The target is a polyketide cyclase from Arenimonas: MHLTVTAERSLPCTPEVAFGMATDPDRFPTFFTGFGPIPGIIGIRLHSPLAVGSQRRVHSADGVILTERVTEHDPPVRHGYTLTGFRPPMSWFINKGESMWTFAGHELGCRVVWAFEFSLNKRWLAPLSSIIVHVLMRRAMHRCLKNMQRALVAPAAAKAT

The starting design is a 63-residue minibinder: SLSREEALERLLRLLDEWERRSGGSRASRMARFILAHKDEFDAEQFQFLYRIVKALRDDDDDQ

Backbone model:
């Protein structure tokens, strides 16, 4: 059984810049700050060039280390990965995740679409798992996209001297 | 640390308070689900459910 959640936002930047914000191990943790029981990311470790098959170690604020394995890498258009290594309490509900980012350029910016698909562990927990995915994780994803936008606008607002 | 019964009671009080403040039925449906499956959860799980409900209530308050 799978649950899917999507967040979408237009950013005032090129697809290349948006792609970089989503994939840069030093920058992305500053954007994904979590929501409620959804932990933020405090660090990402990547020891090889980003390509299909690359693995990222994702350090969550709750102390869990998750593993991402890149499944699609077509810069600046698409970036996809699987997410595994969930521990309690999240692993009571979620077995693994699959993520896809798409970036579509416009004259005024870049439309970013971020989708997650989660595999559930126990069917009887589906009502609670649905809340975690469709409300809490969705909120965390929207907050992340809003933080990316803020980072772009704040530098642009800086006065030239 | 809270006993299992204490954790459940605390969770149900939060759901009752949320239902009264929101005027909707989401909190009561969630409470019925939790009670119907209460023997499937331990104290740690009830404490995590409390964190979920608190986040939902706080999000609802911001709407």
């Amino acid at each position: 059984m799978h649950l899917t959640v999507t967040a979408e936002r237009s950013l005032p930047c090129t697809p290349e810049v948006a792609f970089g914000m989503a994939t840069d191990p030093d920058r992305f943790p500053t954007f994904f700050t979590g929501f409620g029981p959804i932990p933020g990311i405090i660090g990402i470790r990547l020891h090889s060039p980003l390509a299909v098959g690359s693995q990222r170690r994702v350090h969550s604020a709750d102390g869990v280390i998750l593993t991402e394995r890149v499944t699609e890498h077509d810069p600046p258009v698409r970036h996809g990965y699987t997410l595994t290594g969930f521990r309690p309490p999240m692993s009571w509900f979620i077995n693994k995740g699959e993520s896809m980012w798409t970036f579509a350029g416009h004259e005024l910016g870049c439309r970013v679409v971020w989708a997650f698909e989660f595999s559930l562990n126990k069917r009887w927990l589906a009502p609670l798992s649905s809340i975690i995915v469709h409300v809490l994780m969705r909120r965390a994803m929207h907050r992340c996209l809003k933080n990316m936008q803020r980072a772009l606008v704040a530098p642009a607002a800086a006065k030239a001297t | 640390s809270l006993s299992r019964e204490e954790a459940l009671e605390r969770l149900l009080r939060l759901l009752d308070e949320w239902e009264r403040r929101s005027g909707g039925s989401r909190a009561s449906r969630m409470a019925r689900f939790i009670l119907a499956h209460k023997d499937e959860f331990d104290a740690e799980q009830f404490q995590f459910l409390y964190r979920i409900v608190k986040a939902l209530r706080d999000d609802d308050d911001d709407q």

All structures and effects on binding described here come from computation, not from experiment.

The first variant, E40R/D59I, raises predicted affinity. Binder position 40, in helix 2, contacts target W124 before and after. In helix 3, I59 trades the aspartate's salt bridge to target R139 for packing against it and still meets F35, while binder L56 loses target L136. A nonpolar side chain may suit the phenylalanine ring and the arginine's aliphatic stem, but the two mutations cannot be credited separately. Both are carried forward.

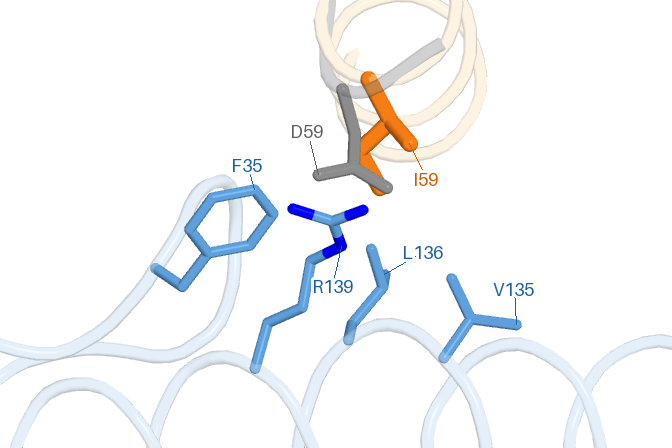
D59I is shown with target F35, V135, L136 and R139, with the old side chain gray, the new one orange and target residues blue. The close-ups each come from a single predicted structure, whose polar contacts are dashed; the discussion ignores those that don't recur across predictions.

F33A/Q45V/L56F is predicted to be severely damaging. Alanine removes the helix 2 ring that lay against target W124, P127 and L128. V45 keeps target W92 and F56 adds L136, but binder E44 and F48 both lose W92. The loss of aromatic packing plausibly outweighs the gains.

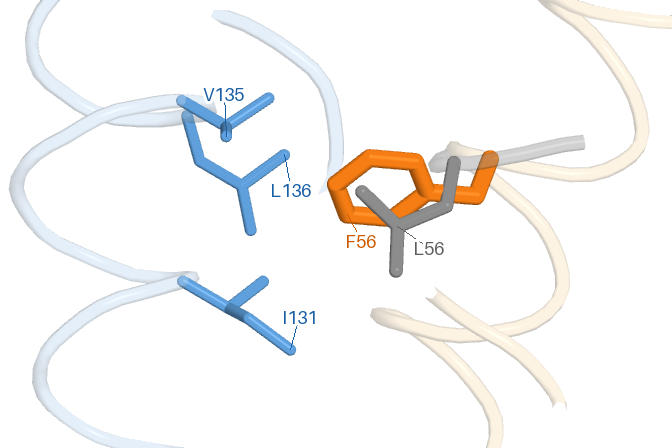
L56F is shown with target I131, V135 and L136.

With R40W/L49V, predicted affinity falls sharply. W40 reaches target W124 and L125, but binder H37 loses the former and F41 loses both, suggesting that the bulky indole displaces its neighbors. In helix 3, the shorter V49 no longer reaches target L128.

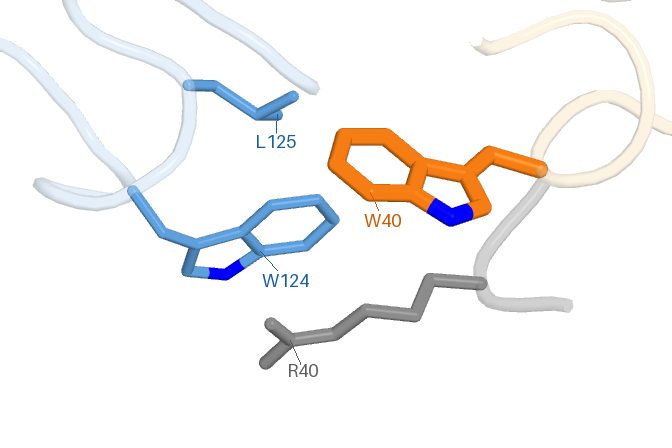
R40W is shown with target W124 and L125.

R51D/A55S lowers predicted affinity. Binder R51 rests against target P37, which the short aspartate only grazes, while position 55 stays at the fringe of target G36, P37 and L136. A carboxylate is probably a poor substitute for arginine's long stem beside a proline ring.

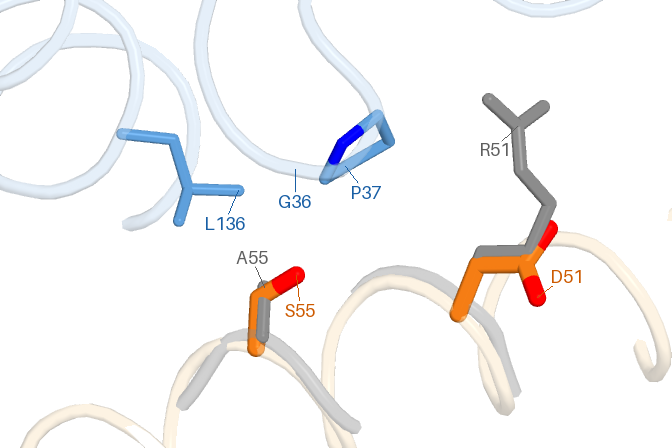
R51D and A55S are shown with target G36, P37 and L136.

For R40M/F41L/Q45W, the fall in predicted affinity is large. F41, in the loop between binder helices 2 and 3, contacts target W124, L125 and L128, whereas leucine holds none of them. M40 retains target W124, and W45 extends from W92 to F93 and L125, apparently without compensating for the missing ring.

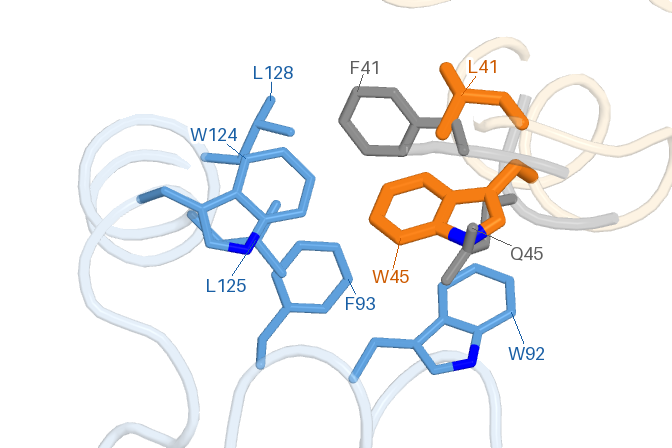
F41L and Q45W are shown with target W92, F93, W124, L125 and L128.

E44P/L49Y/L56M is predicted to be tolerated, with no clear gain. P44 largely gives up target W92, Y49 adds target F93 to its L128 contact, and M56 preserves packing against target I131 and V135. Gains and losses may cancel, and E40R/D59I remains the best design so far.

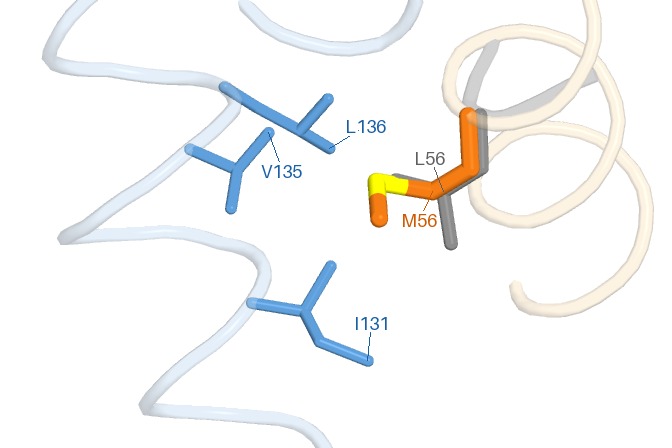
L56M is shown with target I131, V135 and L136.

Predicted affinity falls steeply with F33N/I52A/I59V. The polar N33 loses target W124, P127 and L128, while A52 loses target I132 and only brushes L136. V59 keeps target F35 and R139 and adds V135, so the loss of large nonpolar side chains at 33 and 52 is the likelier cause.

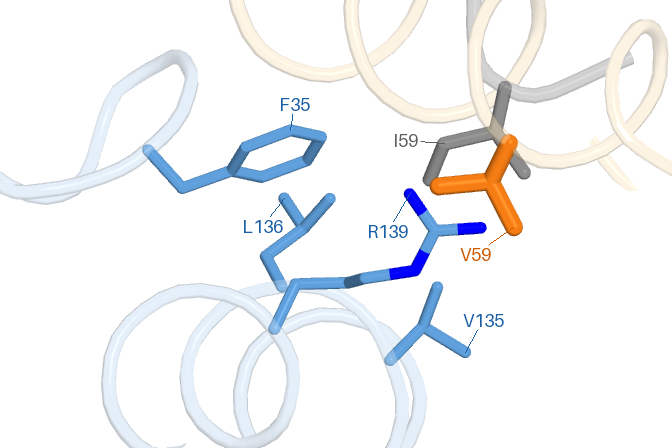
I59V is shown with target F35, V135, L136 and R139.

R40H/L49P is predicted to be highly damaging. The binder cannot be placed reliably on the target, so the fate of its contacts with target W124 and L128 is unknown. Proline lacks a backbone amide hydrogen and may disrupt helix 3 at position 49.

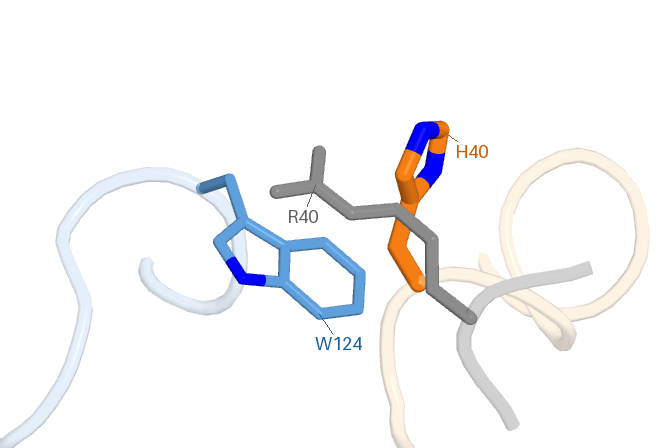
R40H is shown with target W124, with the variant superimposed on the earlier design's pose.

S25P/M30V/D62E is predicted to be advantageous. Where D62 had no stable contact, the longer E62 forms a salt bridge with target R139, restoring a charge pair once supplied by binder D59. P25 makes no lasting contact, V30 only skims target I131, and binder F41 and L49 lose their packing against target L128. The salt bridge is the most visible explanation, although effects on helix 2 may contribute. All three mutations join the best design so far.

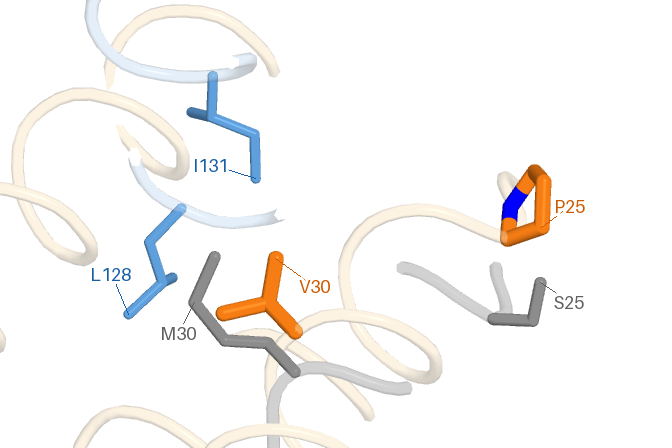
S25P and M30V are shown with target L128 and I131.

Against this new background, L14F/R26D/F33H lowers predicted affinity. H33 keeps target P127 and L128 but exchanges packing against W124 for a hydrogen bond to its backbone. D26 loses a marginal contact with target V135, and position 14, in helix 1, stays off the interface. The hydrogen bond may not repay the lost nonpolar contact.

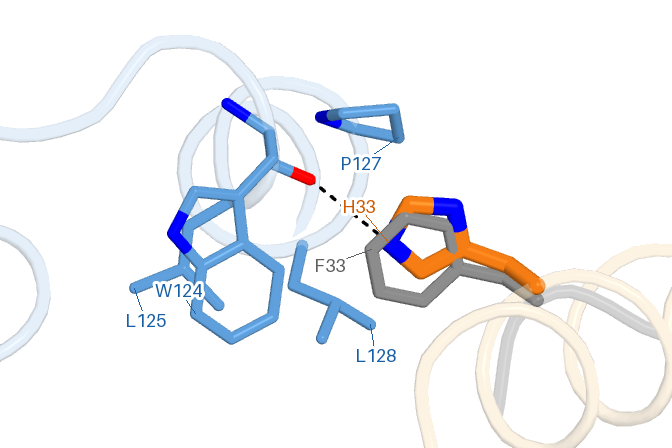
F33H is shown with target W124, L125, P127 and L128.

A27L/F33H is also predicted to be damaging. Binder position 27 has no stable contact in either form, and H33 again bonds to the backbone of target W124 instead of packing against it. Although binder V30 gains target I131, the repeated fall points toward the shared histidine.

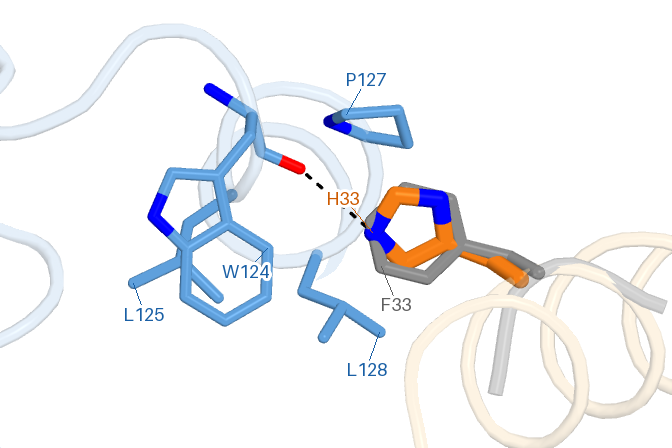
F33H is shown beside target W124, L125, P127 and L128.

F33I/Q45I/I52F leaves predicted affinity essentially unchanged and is not retained. I33 holds target P127 and L128 but loses W124, I45 adds target P89, and F52 adds target L128 and I131. Target W92 gains binder F41 while losing E44 and F48. Broader packing from helix 3 may offset a smaller, still hydrophobic residue at 33.

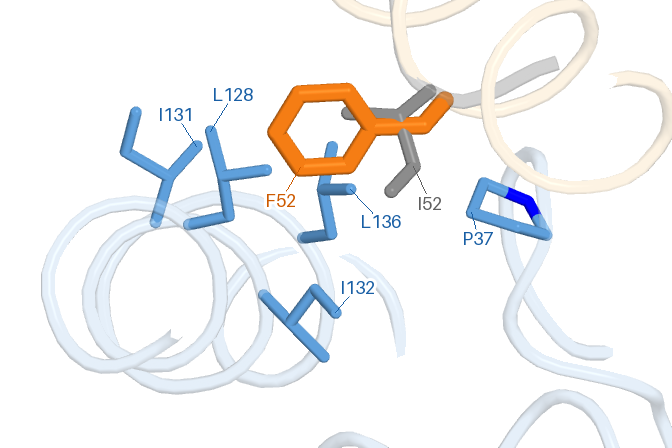
I52F is shown with target P37, L128, I131, I132 and L136.

With L49M/R51W/I52L, predicted affinity falls. M49 regains target L128, W51 adds target G36 to P37, and L52 keeps target I132 but exchanges L136 for I131. Losing L136 or the charge at binder position 51 could matter, but the contacts offer no clear explanation.

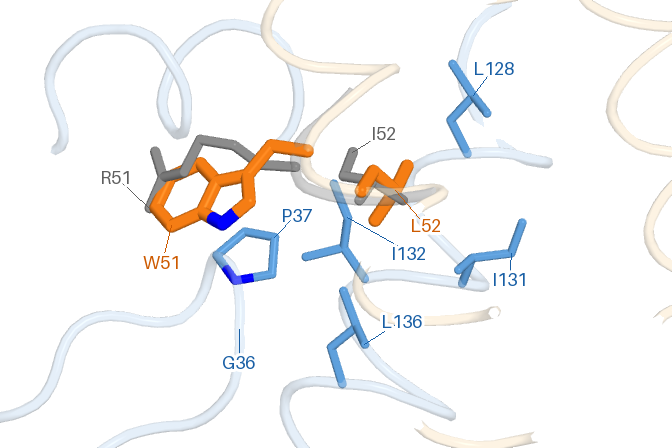
R51W and I52L are shown with target G36, P37, L128, I131, I132 and L136.

E44I/R51Y is predicted to be damaging. I44 loses target W92, while Y51 lies against target G36 and P37 and hydrogen-bonds to the G36 backbone. Extra contacts from an aromatic residue at 51 again come without a net gain, though the cost could arise at either position.

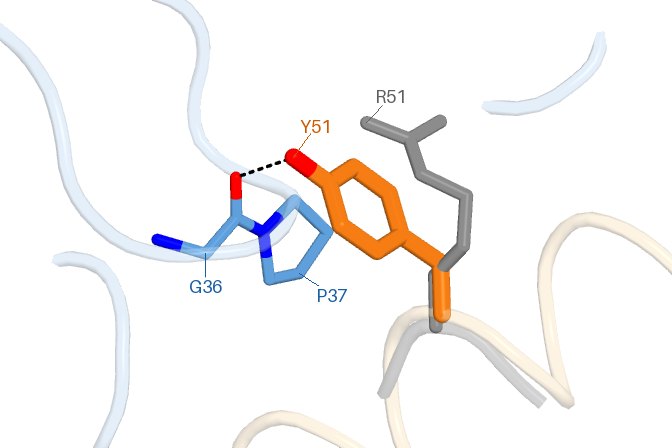
R51Y is shown with target G36 and P37.

Predicted affinity also falls with R26D/F33H. D26 loses its light touch on target V135, H33 again swaps packing for a backbone hydrogen bond at target W124, and binder F48 loses target W92. L14F is therefore not needed for the earlier fall. F33H remains the likeliest common cause, although it is never tested alone.

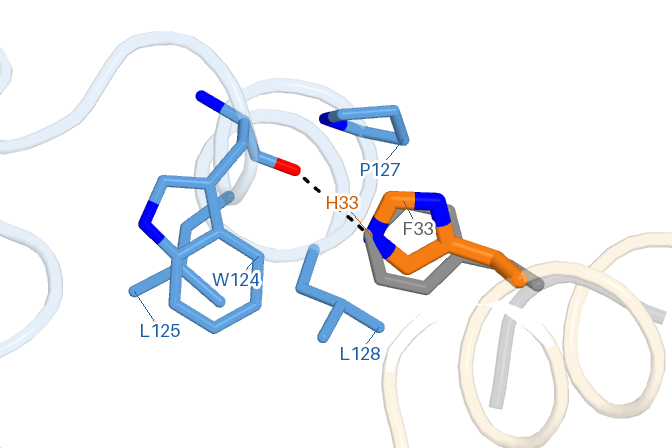
F33H is shown among target W124, L125, P127 and L128.

F41L/Q45D is predicted to be strongly damaging. L41 keeps target W124 but loses L125, D45 only grazes target P89 and W92, and binder F48 loses W92 while gaining M90 and I132. Both variants containing F41L fare very poorly, suggesting that the ring matters, though a negative charge beside target W92 may add to the cost.

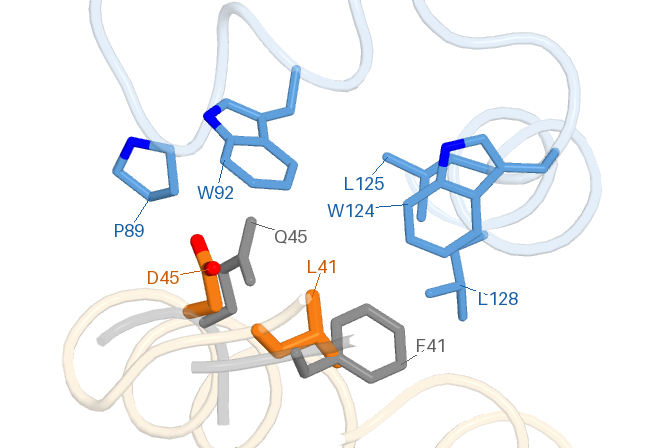
F41L and Q45D are shown with target P89, W92, W124, L125 and L128.

The best design overall carries S25P/M30V/E40R/D59I/D62E, with a confidently modelled interface and much higher predicted affinity than the start: SLSREEALERLLRLLDEWERRSGGPRASRVARFILAHKDRFDAEQFQFLYRIVKALRDIDDEQ

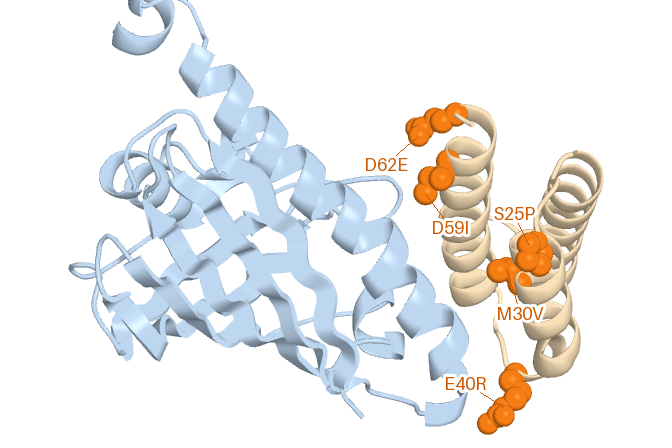
The final complex is shown with the target pale blue, the binder pale orange and side chains that differ from the start as orange spheres.

The predictions favor a largely hydrophobic binder face with a charge pair at its edge. Binder F33 and F41, flanked by H37 and R40, cover the target patch formed by W124, L125, P127 and L128. Along helix 3, F48 spans target P37, P89, W92 and F93, with binder E44 and Q45 beside W92 and R51 against P37. Sizable nonpolar residues at 52 and 56 cover target I131, I132, V135 and L136. Near the binder's C-terminus, the favored arrangement is isoleucine at 59 against target F35 and R139, with glutamate at 62 pairing with that arginine.

Because every variant combines mutations, preferences at single positions remain inferences. Hydrophobic alternatives such as I33, F52 and M56 are tolerated in the combinations tried. The predictions disfavor small or polar residues at 33, leucine at 41, alanine at 52, aspartate at 45 or 51, and valine or proline at 49. They also give little reason to add bulky aromatics at 40, 45, 51 or 56 when existing packing is lost in the same step.